# Fitting a minibinder to a helical face of phosphoglycolate phosphatase

This site on phosphoglycolate phosphatase posed a problem of mixed chemistry. Methionines and phenylalanines formed a nonpolar patch among lysines, an arginine and small polar side chains, so a binder had to cover the greasy surface while leaving the charged groups a partner or access to water.

Target sequence: MKKNIVFDLDGTLLDTLEDIAISANFALVSLGFEAQEREKYRYFVGEGVFKLFENIFASNPQTPERIQEAVTLFQSHYAKQFNQNTKLYDGISKMLTFLQKRGFKMAILSNKPDSFTKMCAMKYLREWKFDVVFGAREGIPRKPNPEGALEICSLLHVKPDACYYVGDTMIDMQTANNAGMIALGALWGFREEAELKEHGAKYLVKNPSDVIKLLAEV

Starting minibinder, 64 residues: MESSFFYKLFSSSVKKWYENKKNEDEVFDFFMKMAEEFEEQGNPELFLKFFDVFTDVLFKIFRQ

Computed backbone of the complex, before any changes:
């Protein structure tokens, strides 16, 4: 039985783009850099907060120490502001309720720092049971490395090929394939269909109700 | 991550406080307000360390 599913958080379960952009722009302006347009953050998010700033600074590289200053300012601000605009995507509540009623084991795997991942789960997702909630943890490689996904499968006592993985970026598709899981590309999140296809989505789902339809016969 | 004597004292205090409140939304909202006020008065790096500890304890309480 393939009643196991792992979700990315940002751009998949929660629309976090606005709050991330606000706090990242606070950090940039505080250090004397220009703010970025909100929509560009769709392409900066996915590989963790340090990489987010590396991507922003791609045309004007900064030292690791300078990037860490941005990260610290971002995280300090975000801890106070993460819940101002963040919300579930339409249809997520019905999808999670359906999966839980069908006996799916559910987990979260994010490159978001572990404390923020857990805080978001407590604020927005406590209505549903997630057996495992992992953000980025010290000593554990971030996605697209499959280690976090494989750890979840081990904790759920299931093989990776019995697990679905839902995410909205190439990082998630790569993670699912690197782990040997069933990749679902979520088209409602940050990235476009072509990226998800190119990086190995097995299924493309237009909205959370398509996940329900896909998994109704599992 | 929670082997320090300091962590054990904070964990016990937060657990007692939560058990007395028993309203998860109020506990979460109060925790977030307290974290904001603490951060405004302190070093950002030190605040983030305390934020990690508080989040870890609270998450364990919410998962029972």
């Amino acid at each position: 039985m393939k009643k196991n599913i792992v979700f990315d958080l940002d751009g998949t379960l929660l629309d976090t783009l606005e709050d991330i952009a606000i706090s990242a722009n606070f950090a940039l302006v505080s250090l004397g850099f220009e703010a970025q347009e909100r929509e560009k953050y769709r392409y900066f998010v996915g590989e963790g907060v340090f990489k987010l700033f590396e991507n922003i600074f791609a045309s004007n590289p900064q030292t690791p120490e300078r990037i860490q200053e941005a990260v610290t300012l971002f995280q300090s601000h975000y801890a106070k502001q993460f819940n101002q605009n963040t919300k579930l995507y339409d249809g997520i509540s019905k999808m999670l309720t359906f999966l839980q009623k069908r006996g799916f084991k559910m987990a979260i795997l994010s490159n978001k720092p572990d404390s923020f991942t857990k805080m978001c789960a407590m604020k927005y997702l406590r209505e549903w049971k997630f057996d495992v909630v992992f953000g980025a943890r010290e000593g554990i490689p971030r996605k697209p490395n499959p280690e976090g996904a494989l750890e979840i499968c081990s904790l759920l006592h299931v093989k990776p090929d019995a697990c679905y993985y839902v995410g909205d970026t190439m990082i998630d598709m790569q993670t699912a394939n690197n782990a040997g899981m069933i990749a679902l590309g979520a088209l409602w999140g940050f990235r476009e269909e072509a990226e998800l296809k190119e990086h190995g989505a097995k299924y493309l789902v237009k909205n959370p109700s398509d996940v329900i339809k896909l998994l109704a016969e599992v | 991550m929670e082997s320090s004597f300091f962590y054990k004292l904070f964990s016990s205090s937060v657990k007692k406080w939560y058990e007395n409140k028993k309203n998860e939304d109020e506990v979460f909202d109060f925790f977030m307000k307290m974290a904001e006020e603490f951060e405004e008065q302190g070093n950002p790096e030190l605040f983030l360390k305390f934020f990690d500890v508080f989040t870890d304890v609270l998450f364990k309480i919410f998962r029972q």

All structures and binding outcomes described here came from computation, and none was measured.

In the starting model, the binder's second and third helices lay across the site. Binder residues F28, F31, M32, F51 and T55 gathered around target M119, while binder E24 and D25 formed salt bridges with target R126. Each variant added one mutation to the running best and was compared with it.

## The loop and helix near target K80

E40D, in a binder loop, raised predicted affinity and became the running best. The glutamate had made no lasting contact, whereas the shorter aspartate grazed target S76 and K80. Binder F47 also gained contact with target K80, and binder L48 with target S76, so the benefit may have come from closer seating of the third helix.

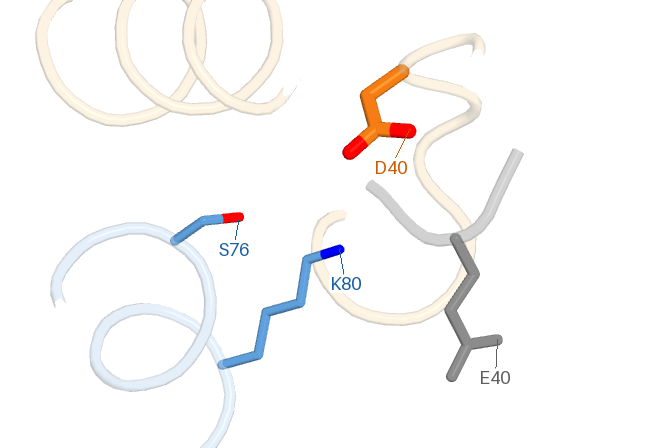
E40D is shown near target S76 and K80, with the old binder laid onto the new pose, the old side chain gray, the new one orange and target residues blue. Only one of the repeated predictions is pictured each time, with dashes for its possible hydrogen bonds; the description keeps to bonds found in a majority of the models.

M32L, in the second helix, was computed to be unfavorable. Methionine had rested against target K80 and F82, but leucine only brushed target A79 and N83, and binder F28 lost its contact with F82 too. Both side chains are nonpolar, which suggested that the reach and flexibility of unbranched methionine mattered.

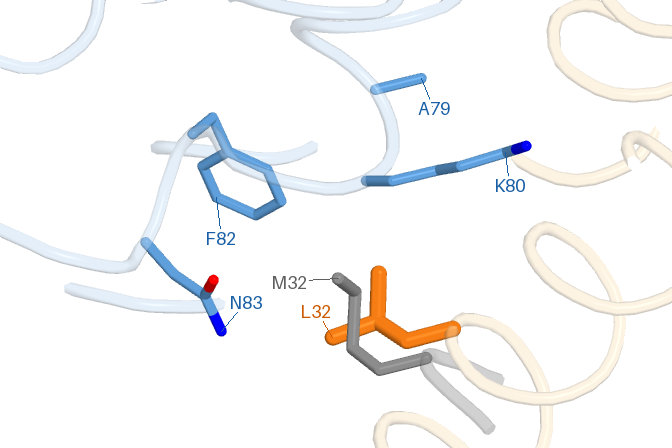
M32L is shown with target A79, K80, F82 and N83.

## Around target M119 and R126

With T55A, in the third helix, predicted affinity fell. Alanine touched target S115 and M119 just as threonine had, so the contacts did not explain the loss. The smaller side chain may have filled the space less completely.

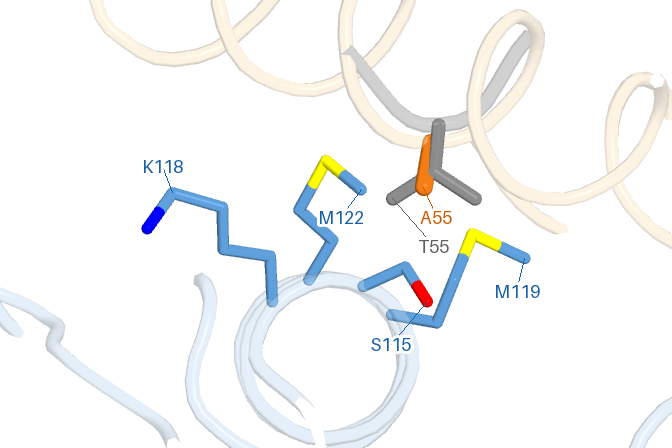
T55A is shown with target S115, K118, M119 and M122.

The F31A variant was expected to be a weaker binder. Removing this second-helix ring ended its contact with target M119, and binder M32 lost target K80. Binder F54 and L58 picked up M119, and binder E39 formed a salt bridge with K80, but these gains apparently could not replace the phenylalanine.

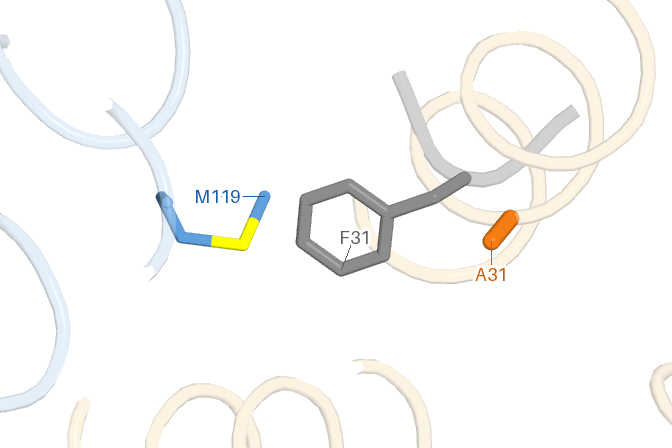
F31A is shown with target M119.

D25E, early in the second helix, lowered predicted affinity. Aspartate had formed a salt bridge with target R126, which glutamate failed to keep despite its identical charge. Binder F47 and L48 also lost target K80 and S76, respectively. Salt bridges depend on geometry, and the extra methylene probably misplaced the carboxylate.

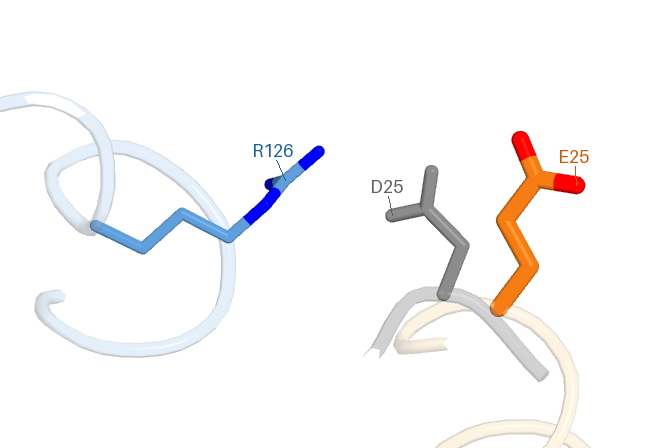
D25E is shown with target R126.

## The edge at target Q75 and S76

L48T, in the third helix, brought a large fall in predicted affinity. Leucine had lain against target Q75 and S76, whereas the threonine variant could not be placed reliably on the target, leaving no new contacts to interpret.

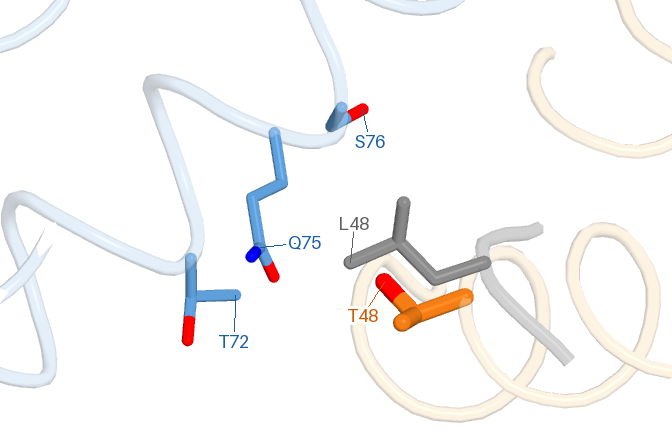
L48T is shown with target T72, Q75 and S76.

L48S was computed to be strongly unfavorable. Its binding arrangement was also too uncertain to read. Together, the two variants suggested that a short hydroxyl side chain could not replace leucine's nonpolar bulk. Even polar partners such as glutamine and serine offer carbon atoms for packing.

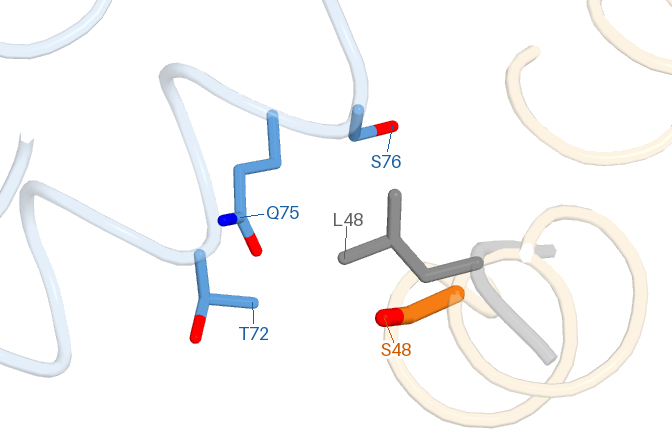
L48S is shown with target T72, Q75 and S76.

## The surface around target A79 and F82

F28H, in the second helix, was expected to weaken binding. Phenylalanine had spanned target F82, M119 and K123, while the smaller, more polar histidine merely skimmed target N83. Binder E24 and D25 lost contacts with target R126, and binder F31 with M119. New contacts at target K80 and T72 apparently did not compensate.

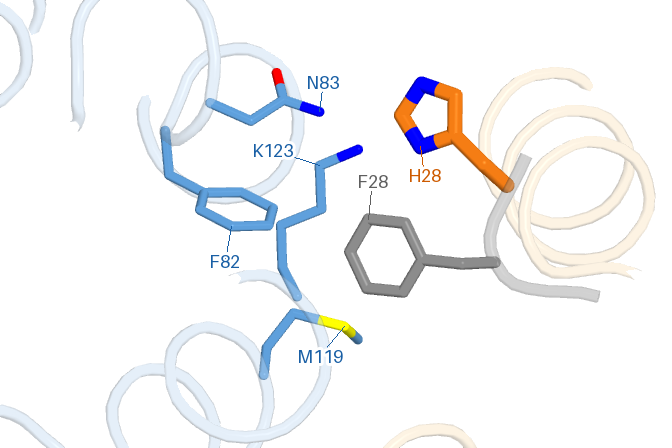
F28H is shown with target F82, N83, M119 and K123.

Predicted affinity dropped with F47D, in the third helix. The ring had covered target S76, A79 and K80, and aspartate held none of them. Binder F28 also lost target F82, and binder M32 lost K80. A nearby lysine does not guarantee a salt bridge, and here its hydrocarbon stem seemed more useful as a packing surface.

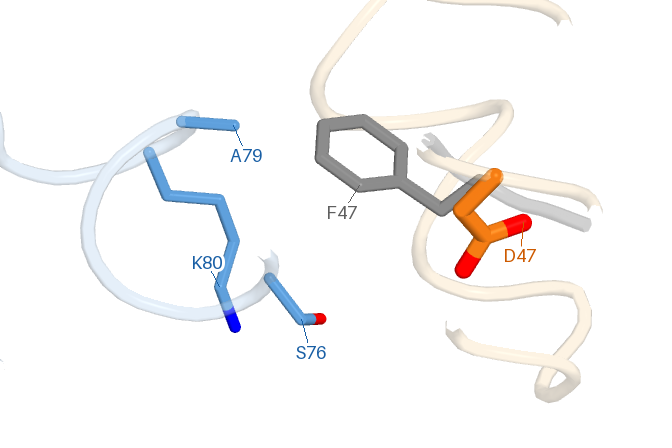
F47D is shown with target S76, A79 and K80.

The F28V variant was expected to be a much weaker binder. Valine retained target K123 but reached neither F82 nor M119 on the target. Being nonpolar was evidently insufficient without the span of a ring.

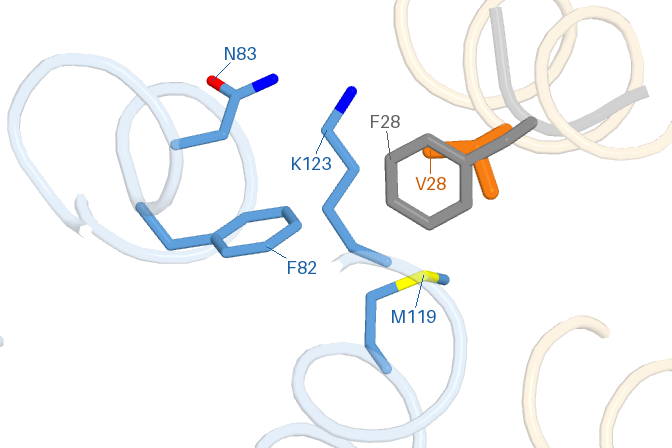
F28V is shown with target F82, N83, M119 and K123.

F28Y was computed to be unfavorable. Tyrosine kept target F82 and M119 and added a hydrogen bond to target N83, while binder E39 paired with target K80. However, the ring lost target K123, and binder M32 lost F82. Accommodating the hydroxyl may have cost more in packing than the hydrogen bond returned.

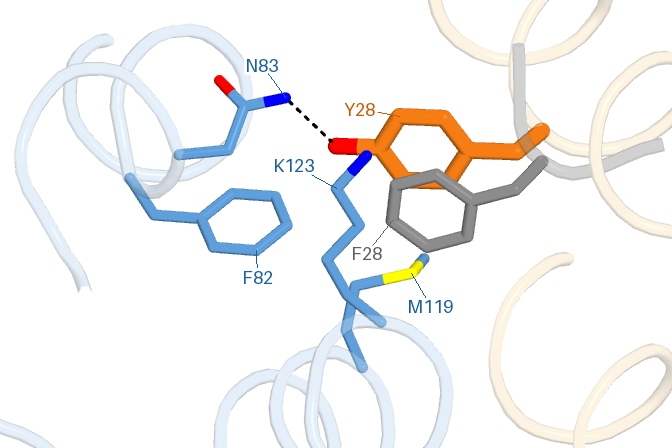
F28Y is shown with target F82, N83, M119 and K123.

## Along the target helix bearing M119 and M122

L58Y, in the third helix, reduced predicted affinity. Tyrosine met target M122 as leucine had, but binder T55 lost target M119, binder F62 lost M122, and binder R63 lost its hydrogen bond to the target F130 backbone. Although binder F54 gained M119 and R63 gained target R126, the larger ring seemed to have unsettled its neighbors.

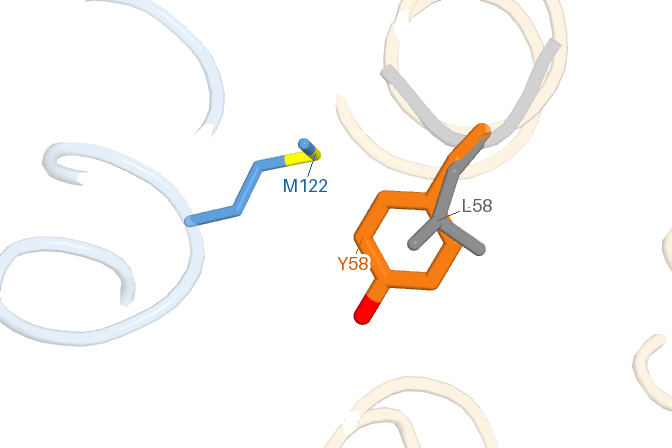
L58Y is shown with target M122.

A35N, in the second helix, was computed to be favorable and joined E40D in the running best. Alanine had made only glancing contact with target K80, and asparagine extended that light touch to target A79 and M119. Binder F28 also gained target M122. With no new hydrogen bond evident, better filling of the interface was a plausible explanation.

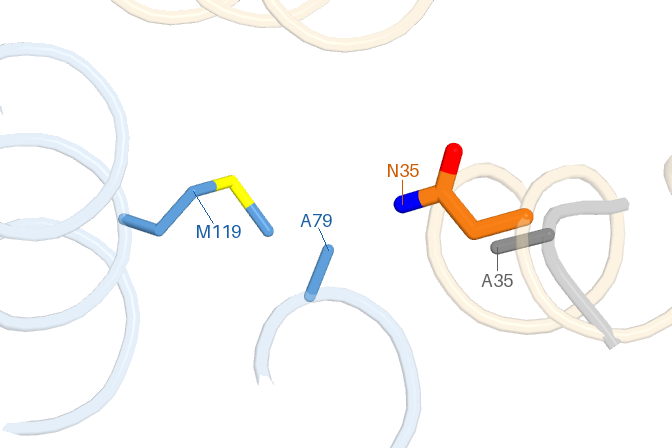
A35N is shown with target A79 and M119.

F59Y, in the third helix, left predicted affinity about the same and was not carried forward. Either ring sat against target K118, M122 and V133. Unlike at binder position 28, the added hydroxyl appeared to be tolerated, though it found no hydrogen-bond partner on the target.

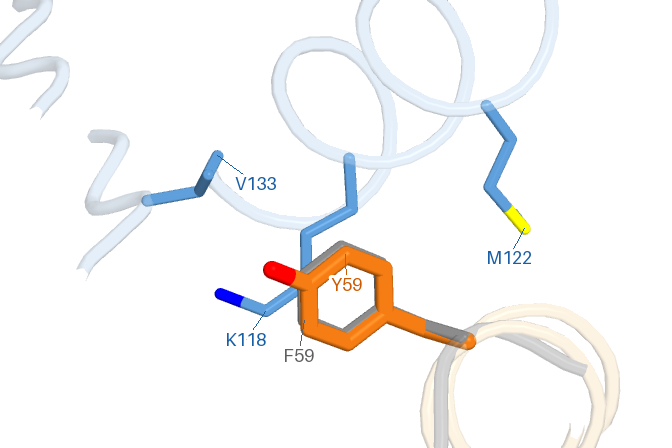
F59Y is shown with target K118, M122 and V133.

## Binder loops and the interface rim

With N20G, in a binder loop, predicted affinity rose, and this variant became the running best. Neither residue engaged the target consistently, so the contacts offered no explanation. Glycine permits backbone angles that are difficult for other residues and may have eased the turn.

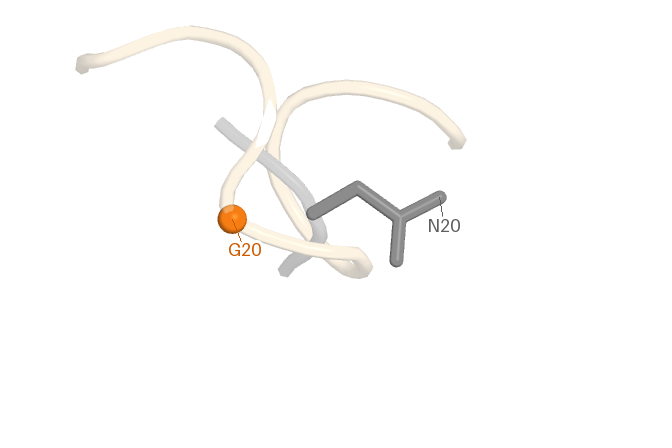
N20G is shown with no target residue close enough to be drawn.

The loop variant E39V was expected to be a weaker binder. The glutamate had met target S76 and K80 in the starting model, but it had no persistent partner in the running best, and valine found none either. A new contact between binder L48 and target T72 did not explain the decline. Losing a negative charge near K80 may have contributed.

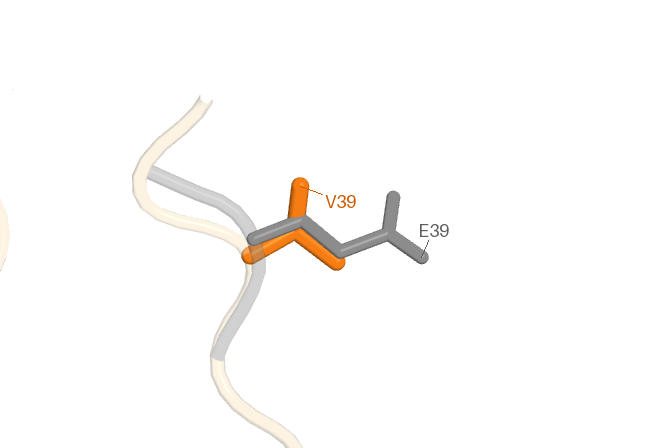
E39V is shown with no target residue close enough to be drawn.

L48I, in the third helix, lowered predicted affinity. Isoleucine kept target Q75 and S76 and added target T72. Binder D52 gained packing against target S115, while binder M32 exchanged target K80 for M119. Added contacts thus did not ensure a better fit. Branching next to the backbone may have suited this helix less well, although isoleucine was less damaging than threonine or serine had been.

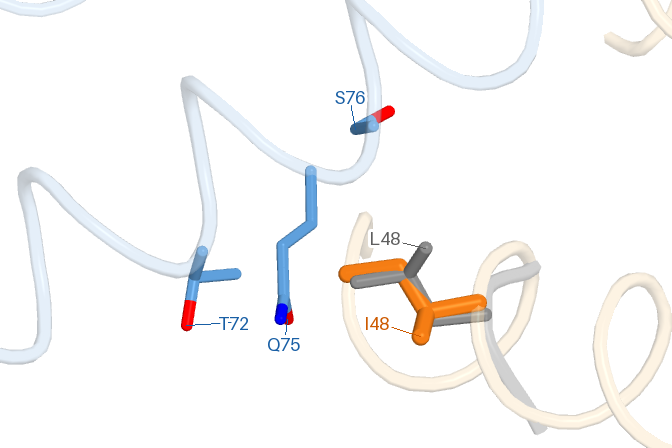
L48I is shown with target T72, Q75 and S76.

## The whole interface

The best design overall carried N20G, A35N and E40D, and it was expected to be a much stronger binder than the starting design.

Final sequence: MESSFFYKLFSSSVKKWYEGKKNEDEVFDFFMKMNEEFEDQGNPELFLKFFDVFTDVLFKIFRQ

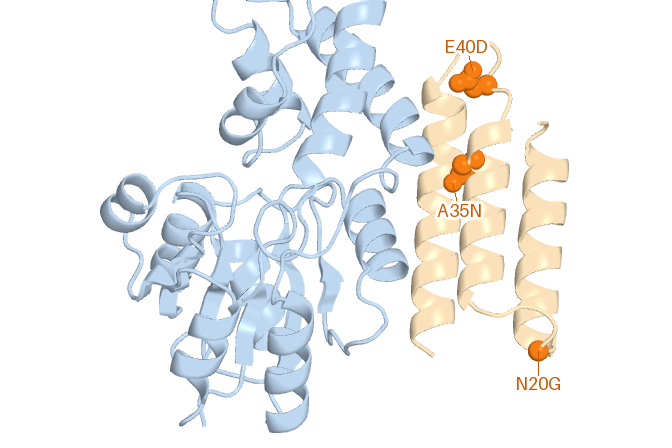
The final complex is shown with the target pale blue, the binder pale orange and the mutations N20G, A35N and E40D as orange spheres.

The predictions favored a binder that preserved its nonpolar core. On the second helix, this meant phenylalanine at 28 across target F82, M119, M122 and K123, phenylalanine at 31 on M119, and flexible methionine at 32 against target K80 and F82. On the third, it meant phenylalanine at 47 over target S76, A79 and K80, leucine at 48 against target Q75 and S76, threonine at 55 by target S115 and M119, and leucine at 58 on M122. Position 59 accepted either phenylalanine or tyrosine, while position 25 favored the short acid aspartate for pairing with target R126.

Binder P44, F51 and F62 supplied further packing, and binder E24, D52 and R63 made polar contacts, but their preferences were not tested. The predicted gains came from positions with little or no direct contact: glycine at 20, asparagine at 35 and aspartate at 40. The predictions argued against shrinking the core side chains, replacing them with small polar or charged ones, putting tyrosine at 28 or 58, or trading the glutamate at 39 for valine. Even conservative swaps at 25, 32 and 48 were computed to be unfavorable, suggesting that this surface selected for side-chain shape as well as chemical class.